# Antibody Fv variants against a phage tail assembly chaperone

Target, a phage tail assembly chaperone: MKDLLNTSAALDDLLMDEDVLTNGRWIRPDPDRDLRILTKPLGDDYTDMQARLQRKAAQGFGGDTSRLPAAQKRQINAKCLIKHALVNVENCVIGGQELDFDAFCALIQEPRGQKLLGLAFIAANMATDADADELKEAEGN

Starting Fv, numbered sequentially along its heavy (H:) and light (L:) chains: VH: QVQLVQSGAEVKKPGASVKVSCKAFGYTFTGFRIHWVRQAPGQGLEWVGWITPYSGNTNYAQKFQGRVTMTRDTSISTAYMELSRLRSDDTAVYYCARFGGRETNEYIWGQGTMVTVSS VL: DIQMTQSPSSVSASVGDRVTIACRASESIYKFLNWYQQRPGKAPQLLIYAASKLQSGVPSRFSGSGSGTDFTLTINSLQPEDFATYYCQQSLSARKTFGGGTKLEIK

A model of the two together, with the target as the first chain:
């Protein structure tokens, strides 16, 4: 019985951790870089805000959200991510400065920060994965 | 209720060391850096450094490099700053602080710890 | 490190006056500048973040402006509780630096 509960057939890795849902998880979205992002998984609050902001923006396009410019969609997505998922960042070094969280959040909303925004979304998606938890090692130490 | 609570006042002689503690309440301790800022009597705010609680990594202002050591114990949500080879001009209130977070305008300061260095 | 220069170092003013405090960064910090108020014997308290945004609970007589390297805190119609010391702080870098402070005293 004990060994059966610890097999790979167990479904425990499919359950989301309540602490992660509330406080987020430290994620290293690119294994070749030191960048770490503390983020909650994307949830209903993100989806609801995104839908609301896209509807508002699409009024100028007859309600057709598929017609929104790519830059505007990216801006909306970044705002939603910052509001409802991102909690903190570490090891974000640009131009010889380690950026504070506020500066990181501003940068990912700019066109030149598109790749960092991509890594932030990768981190948020990884936050649902029990096997991607970098913080478990840090808390154990 | 989010707060940082520091250890009590210290009186030290020149050449000694002091270790100030900062215990975090009401938030995920490992999610945020702890900064240390000091203020000598009648003077301005001076950044000493930070520690990353989840990894233990530190970064010190150049003025304090070689004299300051910042550590933490994640099991009790507590950060420490140790300053060695004390001089009279190290007399100051030492604050711990959390800057930033999910609500980017939320900043938390400890109550301060007076360290007096006198012969 | 990013150096912050704050002026004046002190100002004497009366209740009802308008006061302006300047802060300059040694390099562009864009809009990443905070203003703190510190009363004697207390820890600093955040007034303004992102150069111009008021922290919750801060009266509207406080305002901030600027970007790049030059920043201003303005207090309109001073009240007795506004006599304190004010600090700017850059928030671009995780390595924090503060201005030297401006002591606002009652005339």
């Amino acid at each position: 019985m004990k060994d059966l509960l610890n097999t790979s057939a167990a479904l425990d890795d499919l359950l989301m951790d309540e602490d992660v849902l509330t406080n987020g998880r430290w994620i290293r979205p690119d294994p070749d870089r030191d960048l770490r992002i503390l983020t909650k998984p994307l949830g209903d609050d993100y989806t609801d805000m995104q839908a609301r902001l896209q509807r508002k923006a699409a009024q100028g396009f007859g309600g057709d959200t598929s017609r929104l410019p790519a830059a505007q969609k990216r801006q909306i997505n970044a705002k939603c991510l910052i509001k409802h998922a991102l909690v903190n960042v570490e090891n974000c070094v640009i131009g010889g400065q380690e950026l504070d969280f506020d500066a990181f959040c501003a940068l990912i909303q700019e066109p030149r920060g598109q790749k960092l925004l991509g890594l932030a979304f990768i981190a948020a998606n990884m936050a649902t994965d029990a096997d991607a938890d970098e913080l478990k090692e840090a808390e154990g130490n | 209720q989010v707060q940082l609570v520091q250890s009590g006042a210290e009186v030290k002689k020149p050449g000694a060391s002091v270790k100030v503690s900062c215990k975090a309440f009401g938030y995920t301790f490992t999610g945020f850096r702890i900064h240390w800022v000091r203020q000598a009597p009648g003077q301005g705010l001076e950044w000493v450094g930070w520690i990353t609680p989840y990894s233990g990594n530190t970064n010190y202002a150049q003025k304090f490099q070689g004299r300051v050591t910042m550590t933490r114990d994640t099991s009790i949500s507590t950060a420490y700053m140790e300053l060695s080879r004390l001089r009279s001009d190290d007399t100051a209130v030492y604050y711990c602080a959390r800057f930033g977070g999910r609500e980017t305008n939320e900043y938390i300061w400890g109550q301060g710890t007076m360290v007096t260095v006198s012969s | 490190d990013i150096q912050m220069t704050q002026s004046p170092s002190s100002v004497s003013a009366s209740v009802g006056d308008r006061v302006t405090i300047a802060c300059r960064a040694s390099e562009s910090i864009y809009k990443f500048l905070n203003w703190y108020q510190q009363r004697p014997g207390k820890a600093p308290q955040l007034l303004i973040y992102a150069a111009s945004k008021l922290q919750s609970g801060v009266p509207s007589r406080f305002s901030g402006s600027g970007s790049g390297t030059d920043f201003t805190l303005t207090i309109n119609s001073l009240q007795p509780e506004d006599f304190a010391t004010y600090y700017c702080q850059q928030s671009l870098s995780a390595r924090k630096t503060f201005g030297g402070g401006t002591k606002l005293e009652i005339k």

All structures and binding effects described here are computed predictions, not measurements.

## 1. Asparagine at H:Gly31

Asparagine in place of H:Gly31, in CDR-H1, gives a predicted gain over the starting design. Glycine offers only a backbone hydrogen bond to target Asn88. Asparagine keeps it, adds one to the backbone of target Asn23 and rests against target Leu38. These additions probably outweigh the contacts lost elsewhere, including those between H:Tyr54 and target Glu90. This candidate becomes the template, the best design so far and the basis for further changes.

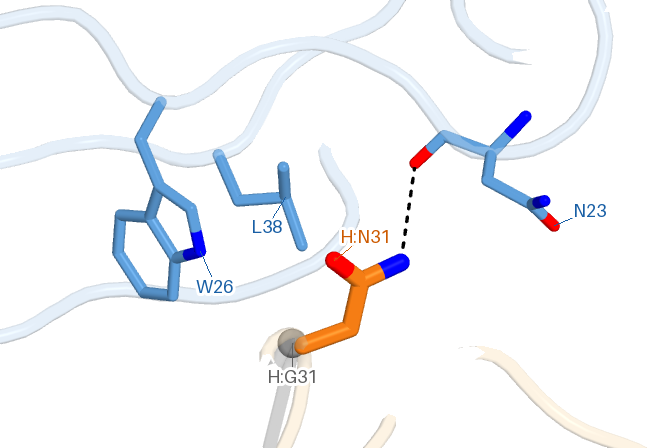
Asparagine (orange) in place of H:Gly31 (gray), with target Asn23, Trp26 and Leu38 in blue. Here and below, any dashes link polar atoms that lie close in one sampled model; the text follows the consensus of the predictions, so the two can differ.

## 2. Glutamate at L:Phe32

With glutamate in place of L:Phe32, predicted binding is about the same, and the template stays. The CDR-L1 ring lies across target Asp102, Ala103 and Ala106 on a helix, whereas glutamate keeps only Ala103. New packing of L:Tyr30 against target Arg112 and L:Leu92 against target Leu99 may compensate.

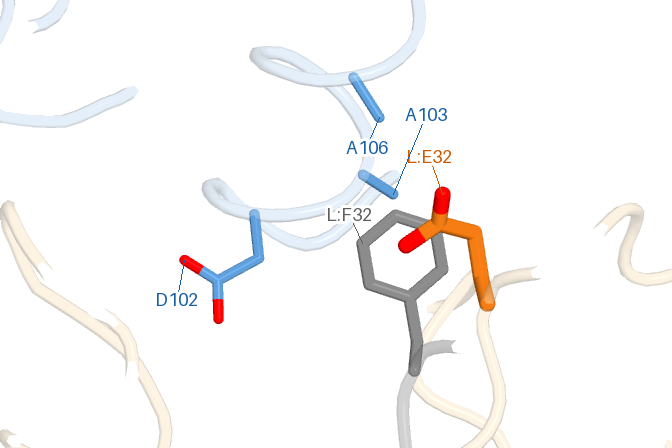
Glutamate in place of L:Phe32, with target Asp102, Ala103 and Ala106.

## 3. Leucine at H:Asn31

Leucine in place of H:Asn31 brings a large predicted loss. The complex cannot be modelled reliably, so the new contacts are unknown. Leucine's side chain cannot reproduce the hydrogen bond to the backbone of target Asn23, and its forked, nonpolar end may fit poorly here.

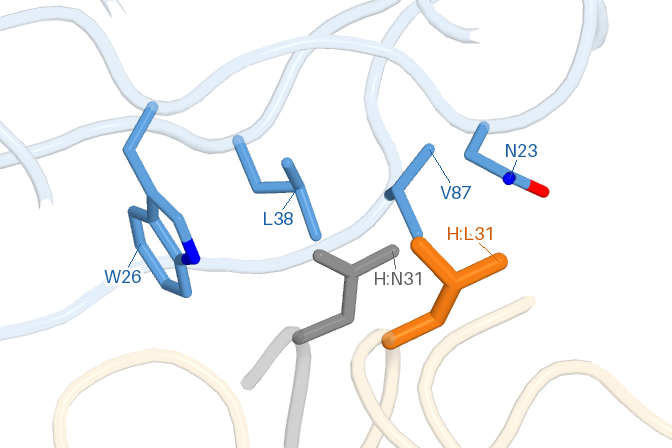
Leucine in place of H:Asn31, with target Asn23, Trp26, Leu38 and Val87.

## 4. Asparagine at H:Phe99

Asparagine in place of H:Phe99, in CDR-H3, is predicted to be roughly neutral and is not kept. Phenylalanine has no consistent contact with the target, while asparagine hydrogen-bonds to target Asp100. The new bond may only repay the cost of removing water from the two polar groups.

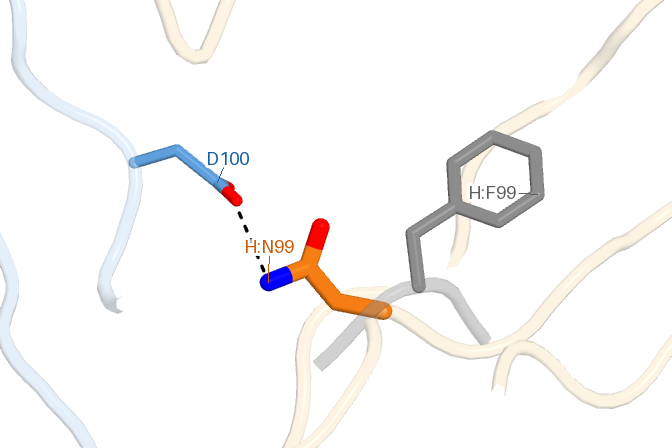
Asparagine in place of H:Phe99, with target Asp100.

## 5. Histidine at H:Tyr54

Histidine in place of H:Tyr54 leaves predicted binding essentially level. In CDR-H2, tyrosine leans against target Trp26 and Arg36. Histidine keeps Trp26 but exchanges Arg36 for packing and a hydrogen bond with target Glu90. It looks like an even trade, and tyrosine stays.

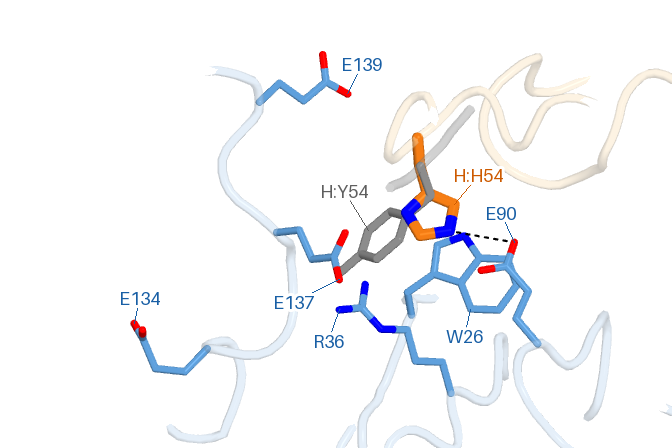
Histidine in place of H:Tyr54, with target residues including Trp26, Arg36 and Glu90.

## 6. Methionine at H:Asn31

Methionine in place of H:Asn31 produces a predicted loss. It touches target Asn23, Leu38 and Val87 and preserves the backbone bond to target Asn88, but gives up the hydrogen bond to Asn23. Together with the leucine candidate, this suggests that a well-placed amide is worth more here than extra nonpolar surface.

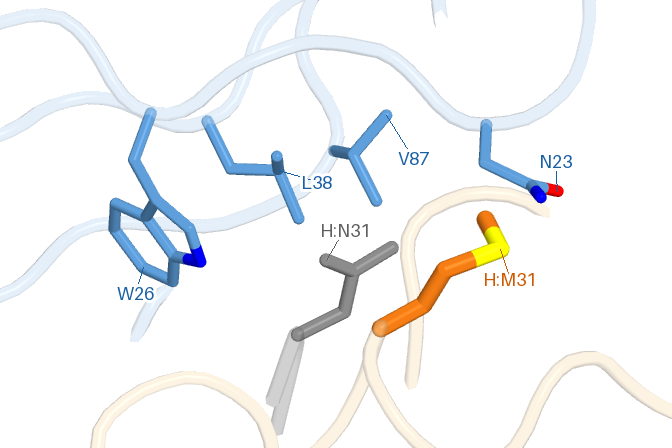
Methionine in place of H:Asn31, with target Asn23, Trp26, Leu38 and Val87.

## 7. Isoleucine at L:Leu92

Isoleucine in place of L:Leu92, in CDR-L3, makes no appreciable difference to predicted binding, so leucine remains. Both residues form the same backbone-to-backbone hydrogen bond with target Asp100. That bond uses no side-chain atoms, which may be why a similar hydrophobic residue serves equally well.

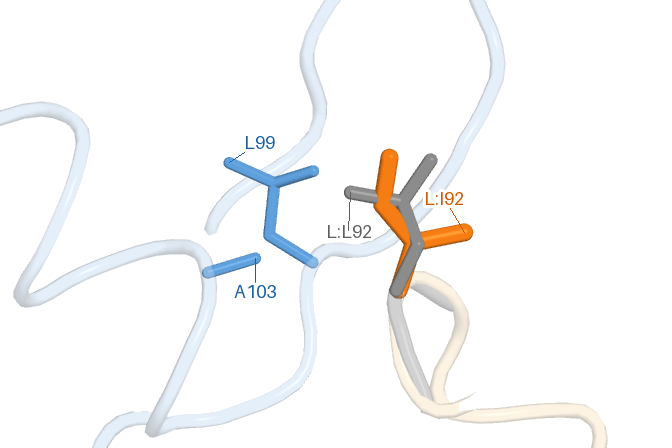
Isoleucine in place of L:Leu92, with target Leu99 and Ala103.

## 8. Asparagine at L:Leu92

Asparagine in place of L:Leu92 comes out as a predicted loss. The backbone bond to target Asp100 survives, and a hydrogen bond to target Gln97 appears. However, H:Thr30 loses its backbone bond to target Trp26, and H:Thr52 its packing against target Glu90. A polar amide may also be a poorer neighbor than leucine for target Leu99 and Ala103.

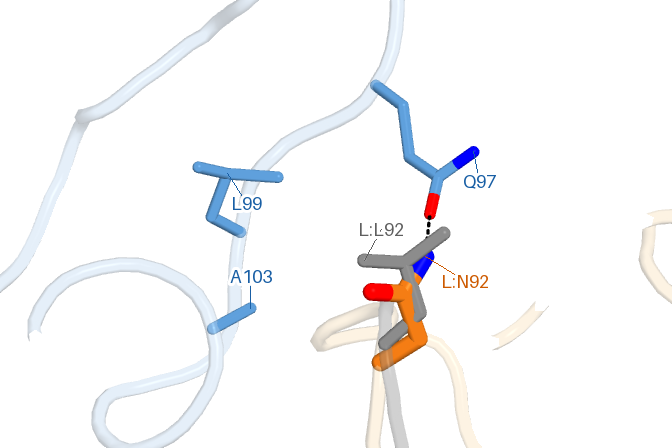
Asparagine in place of L:Leu92, with target Gln97, Leu99 and Ala103.

## 9. Arginine at L:Lys96

The candidate with arginine in place of L:Lys96 shows a predicted loss. Either side chain forms a salt bridge from CDR-L3 to target Asp100, so charge does not explain the result. Nearby L:Ala94 stops packing against target Glu98, hinting that the broader guanidinium group disturbs the loop's fit.

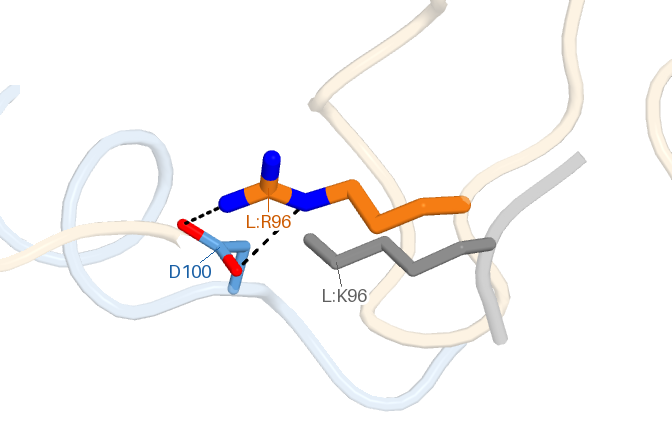
Arginine in place of L:Lys96, with target Asp100.

## 10. Histidine at H:Thr52

For histidine in place of H:Thr52, in CDR-H2, the predicted loss is large. Threonine sits against target Glu90 in the template, but this candidate yields no dependable bound arrangement to compare. One possibility is that a rigid ring needs more room than the site offers.

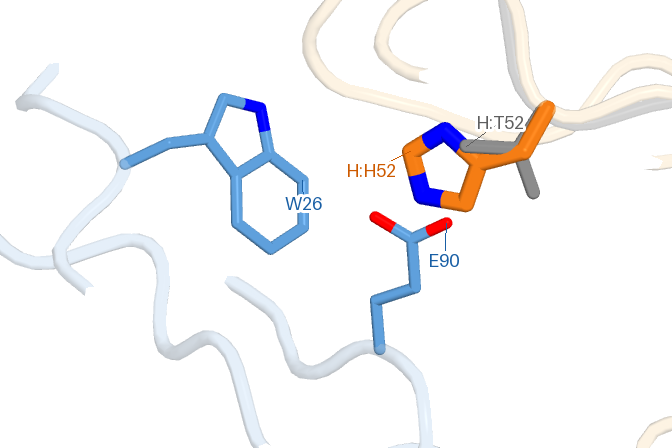
Histidine in place of H:Thr52, with target Trp26 and Glu90.

## 11. Proline at H:Phe32

Proline in place of H:Phe32 leads to a predicted loss. Phenylalanine only grazes target Val87 and Asn88, and proline only grazes Asn88, so direct contacts explain little. Proline restricts the backbone and removes an aromatic ring, either of which could unsettle CDR-H1 beside H:Asn31.

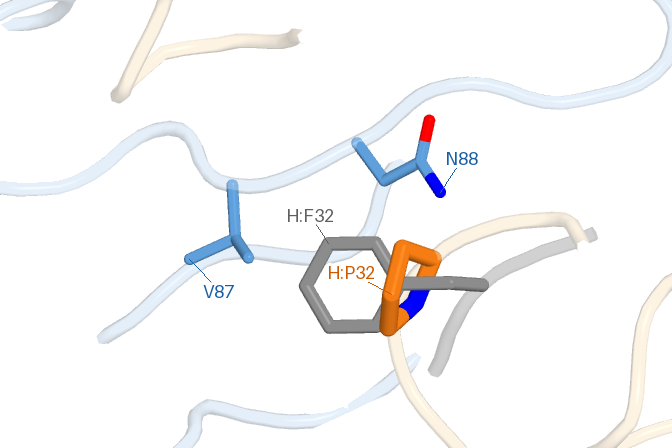
Proline in place of H:Phe32, with target Val87 and Asn88.

## 12. Tyrosine at H:Thr52

Putting tyrosine in place of H:Thr52 results in a predicted loss. The position trades its contact with target Glu90 for packing and a hydrogen bond with target Trp26. Meanwhile, H:Thr30 loses its bond to that tryptophan, and H:Asn31 its bond to target Asn23. The ring seems to intrude on CDR-H1, and both replacements of this threonine point toward a compact side chain.

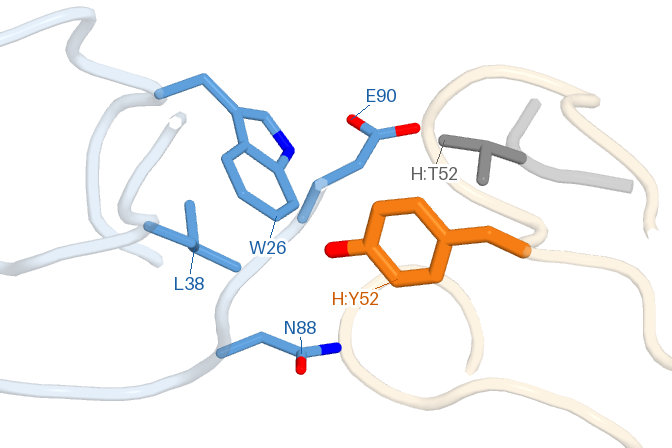
Tyrosine in place of H:Thr52, with target Trp26, Leu38, Asn88 and Glu90.

## 13. Tryptophan at L:Leu92

Tryptophan in place of L:Leu92 is predicted to bind about as well as the template and is not carried forward. It retains the backbone bond to target Asp100 and adds packing against target Leu99 and Ala103. With leucine, isoleucine and tryptophan level and asparagine behind, hydrophobic character appears to matter more than size.

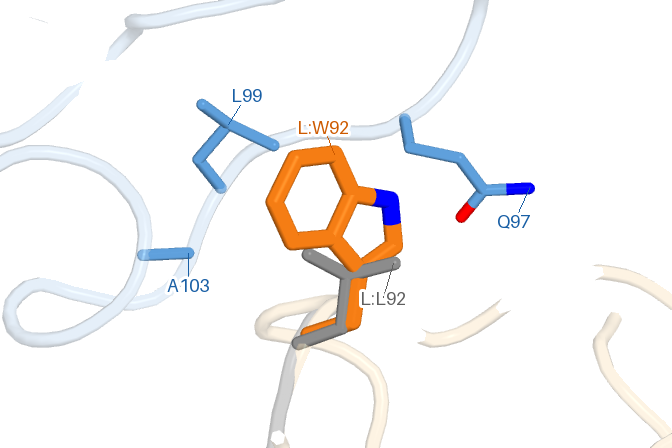
Tryptophan in place of L:Leu92, with target Gln97, Leu99 and Ala103.

## 14. Leucine at L:Ser93

Leucine in place of L:Ser93, in CDR-L3, brings a large predicted gain. Serine hydrogen-bonds to target Gln97, while leucine lies against that residue instead, with no other contacts changing. Glutamine has methylene groups beneath its polar tip, and covering them may be worth more than a hydrogen bond that water could also supply. L:Leu93 joins H:Asn31 in the template.

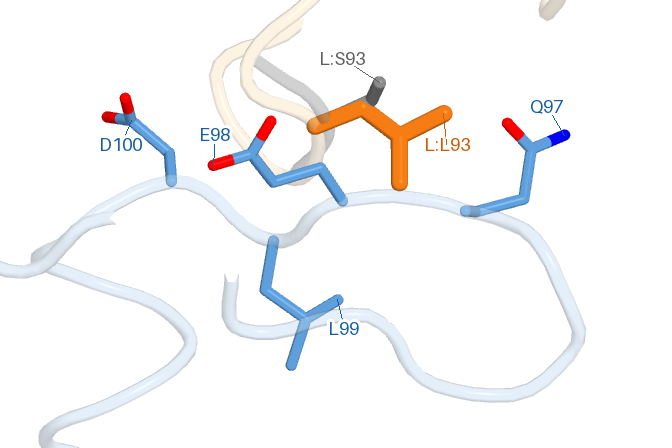
Leucine in place of L:Ser93, with target Gln97, Glu98, Leu99 and Asp100.

## 15. Phenylalanine at H:Tyr107

With phenylalanine in place of H:Tyr107, predicted binding holds steady, and the template is unchanged. This CDR-H3 tyrosine just brushes target Asp102, and phenylalanine makes no lasting contact. The hydroxyl therefore seems to contribute little.

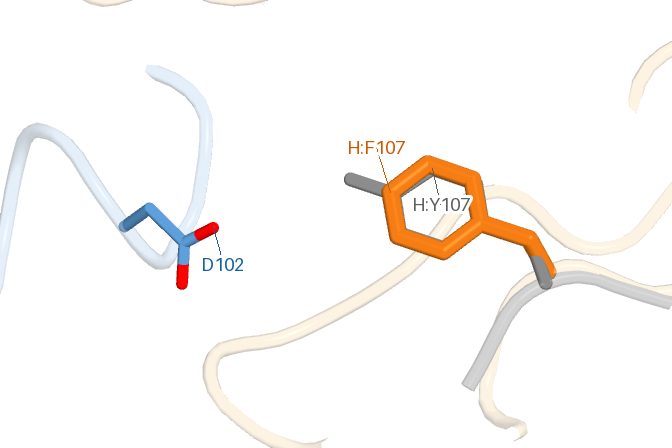
Phenylalanine in place of H:Tyr107, with target Asp102.

## 16. Threonine at L:Ala94

Threonine in place of L:Ala94 yields a predicted gain. It preserves alanine's backbone bond and packing with target Glu98, then adds another hydrogen bond to Glu98 and packing against target Asp100. In the heavy chain, H:Arg33 gains a salt bridge to target Asp100 and a bond to the backbone of target Val89, while H:Tyr54 bonds to the backbone of target Leu135. A small hydroxyl-bearing residue apparently suits this acidic stretch without crowding its neighbors. This candidate becomes the template.

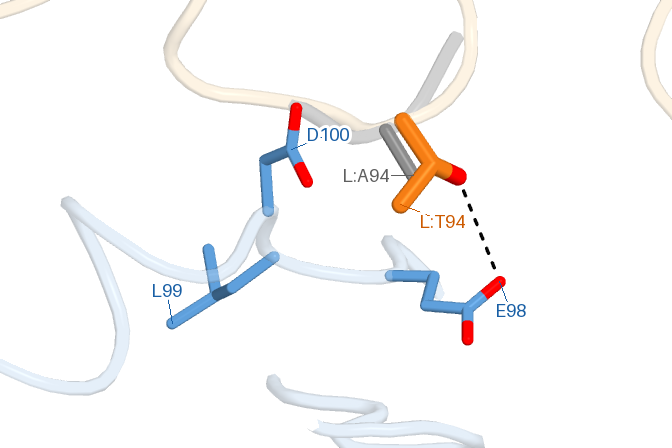
Threonine in place of L:Ala94, with target Glu98, Leu99 and Asp100.

## 17. Histidine at L:Thr94

Histidine in place of L:Thr94 gives a large predicted loss. It keeps the backbone pairing and packing, but swaps threonine's extra bond to target Glu98 for bonds to target Asp100 and the backbone of target Leu99. H:Arg33 loses its links to target Val89 and Asp100 and pairs with target Glu90, and H:Thr30 loses its bond to target Trp26. The larger ring may displace the arginine, at a cost its own bonds cannot repay. Threonine stays.

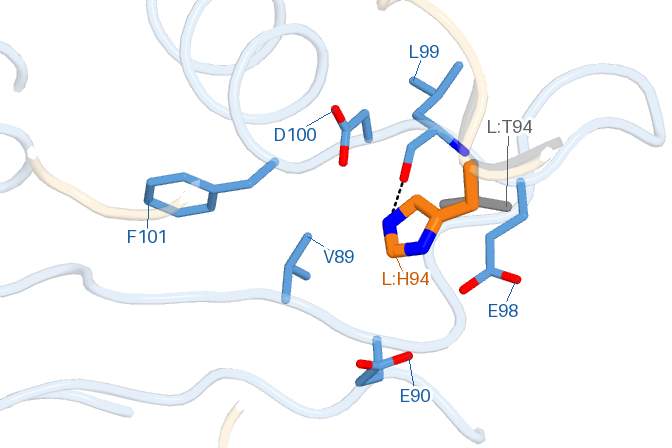
Histidine in place of L:Thr94, with target residues including Val89, Glu90, Glu98, Leu99 and Asp100.

## What the predictions favor

The best design is candidate 16, which combines H:Asn31, L:Leu93 and L:Thr94 for a large predicted gain over the start, with a confidently modelled interface.

Its sequence: VH: QVQLVQSGAEVKKPGASVKVSCKAFGYTFTNFRIHWVRQAPGQGLEWVGWITPYSGNTNYAQKFQGRVTMTRDTSISTAYMELSRLRSDDTAVYYCARFGGRETNEYIWGQGTMVTVSS VL: DIQMTQSPSSVSASVGDRVTIACRASESIYKFLNWYQQRPGKAPQLLIYAASKLQSGVPSRFSGSGSGTDFTLTINSLQPEDFATYYCQQSLLTRKTFGGGTKLEIK

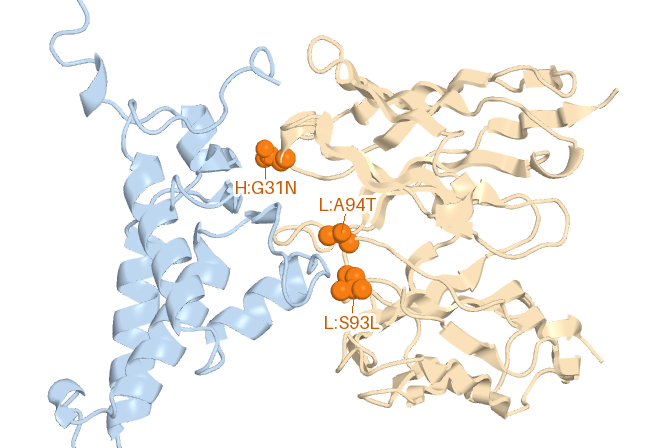
The final complex, with the target pale blue, the binder pale orange and side chains that differ from the start as orange spheres.

Along target Gln97 to Asp100, the predictions favor a CDR-L3 that pairs backbone to backbone through L:Leu92 and L:Thr94. The first of these positions accepts hydrophobic side chains of different sizes, while the second does best with compact, hydrogen-bonding threonine. L:Leu93 supplies nonpolar packing against target Gln97, and L:Lys96 is preferred to arginine opposite target Asp100. H:Arg33 adds a positive charge bridging target Glu98 and Asp100.

Around target Asn23, Trp26, Leu38 and Glu90, the predictions favor the small amide of H:Asn31 and the compact side chain of H:Thr52. Either H:Tyr54 or a histidine there can cover target Trp26.

The changes to avoid, on these predictions, are rings replacing H:Thr52 or L:Thr94, hydrophobic residues replacing H:Asn31, proline replacing H:Phe32 and a small polar residue replacing L:Leu92. An extra hydrogen bond alone is a poor guide to predicted binding, especially when neighboring residues give up their own contacts.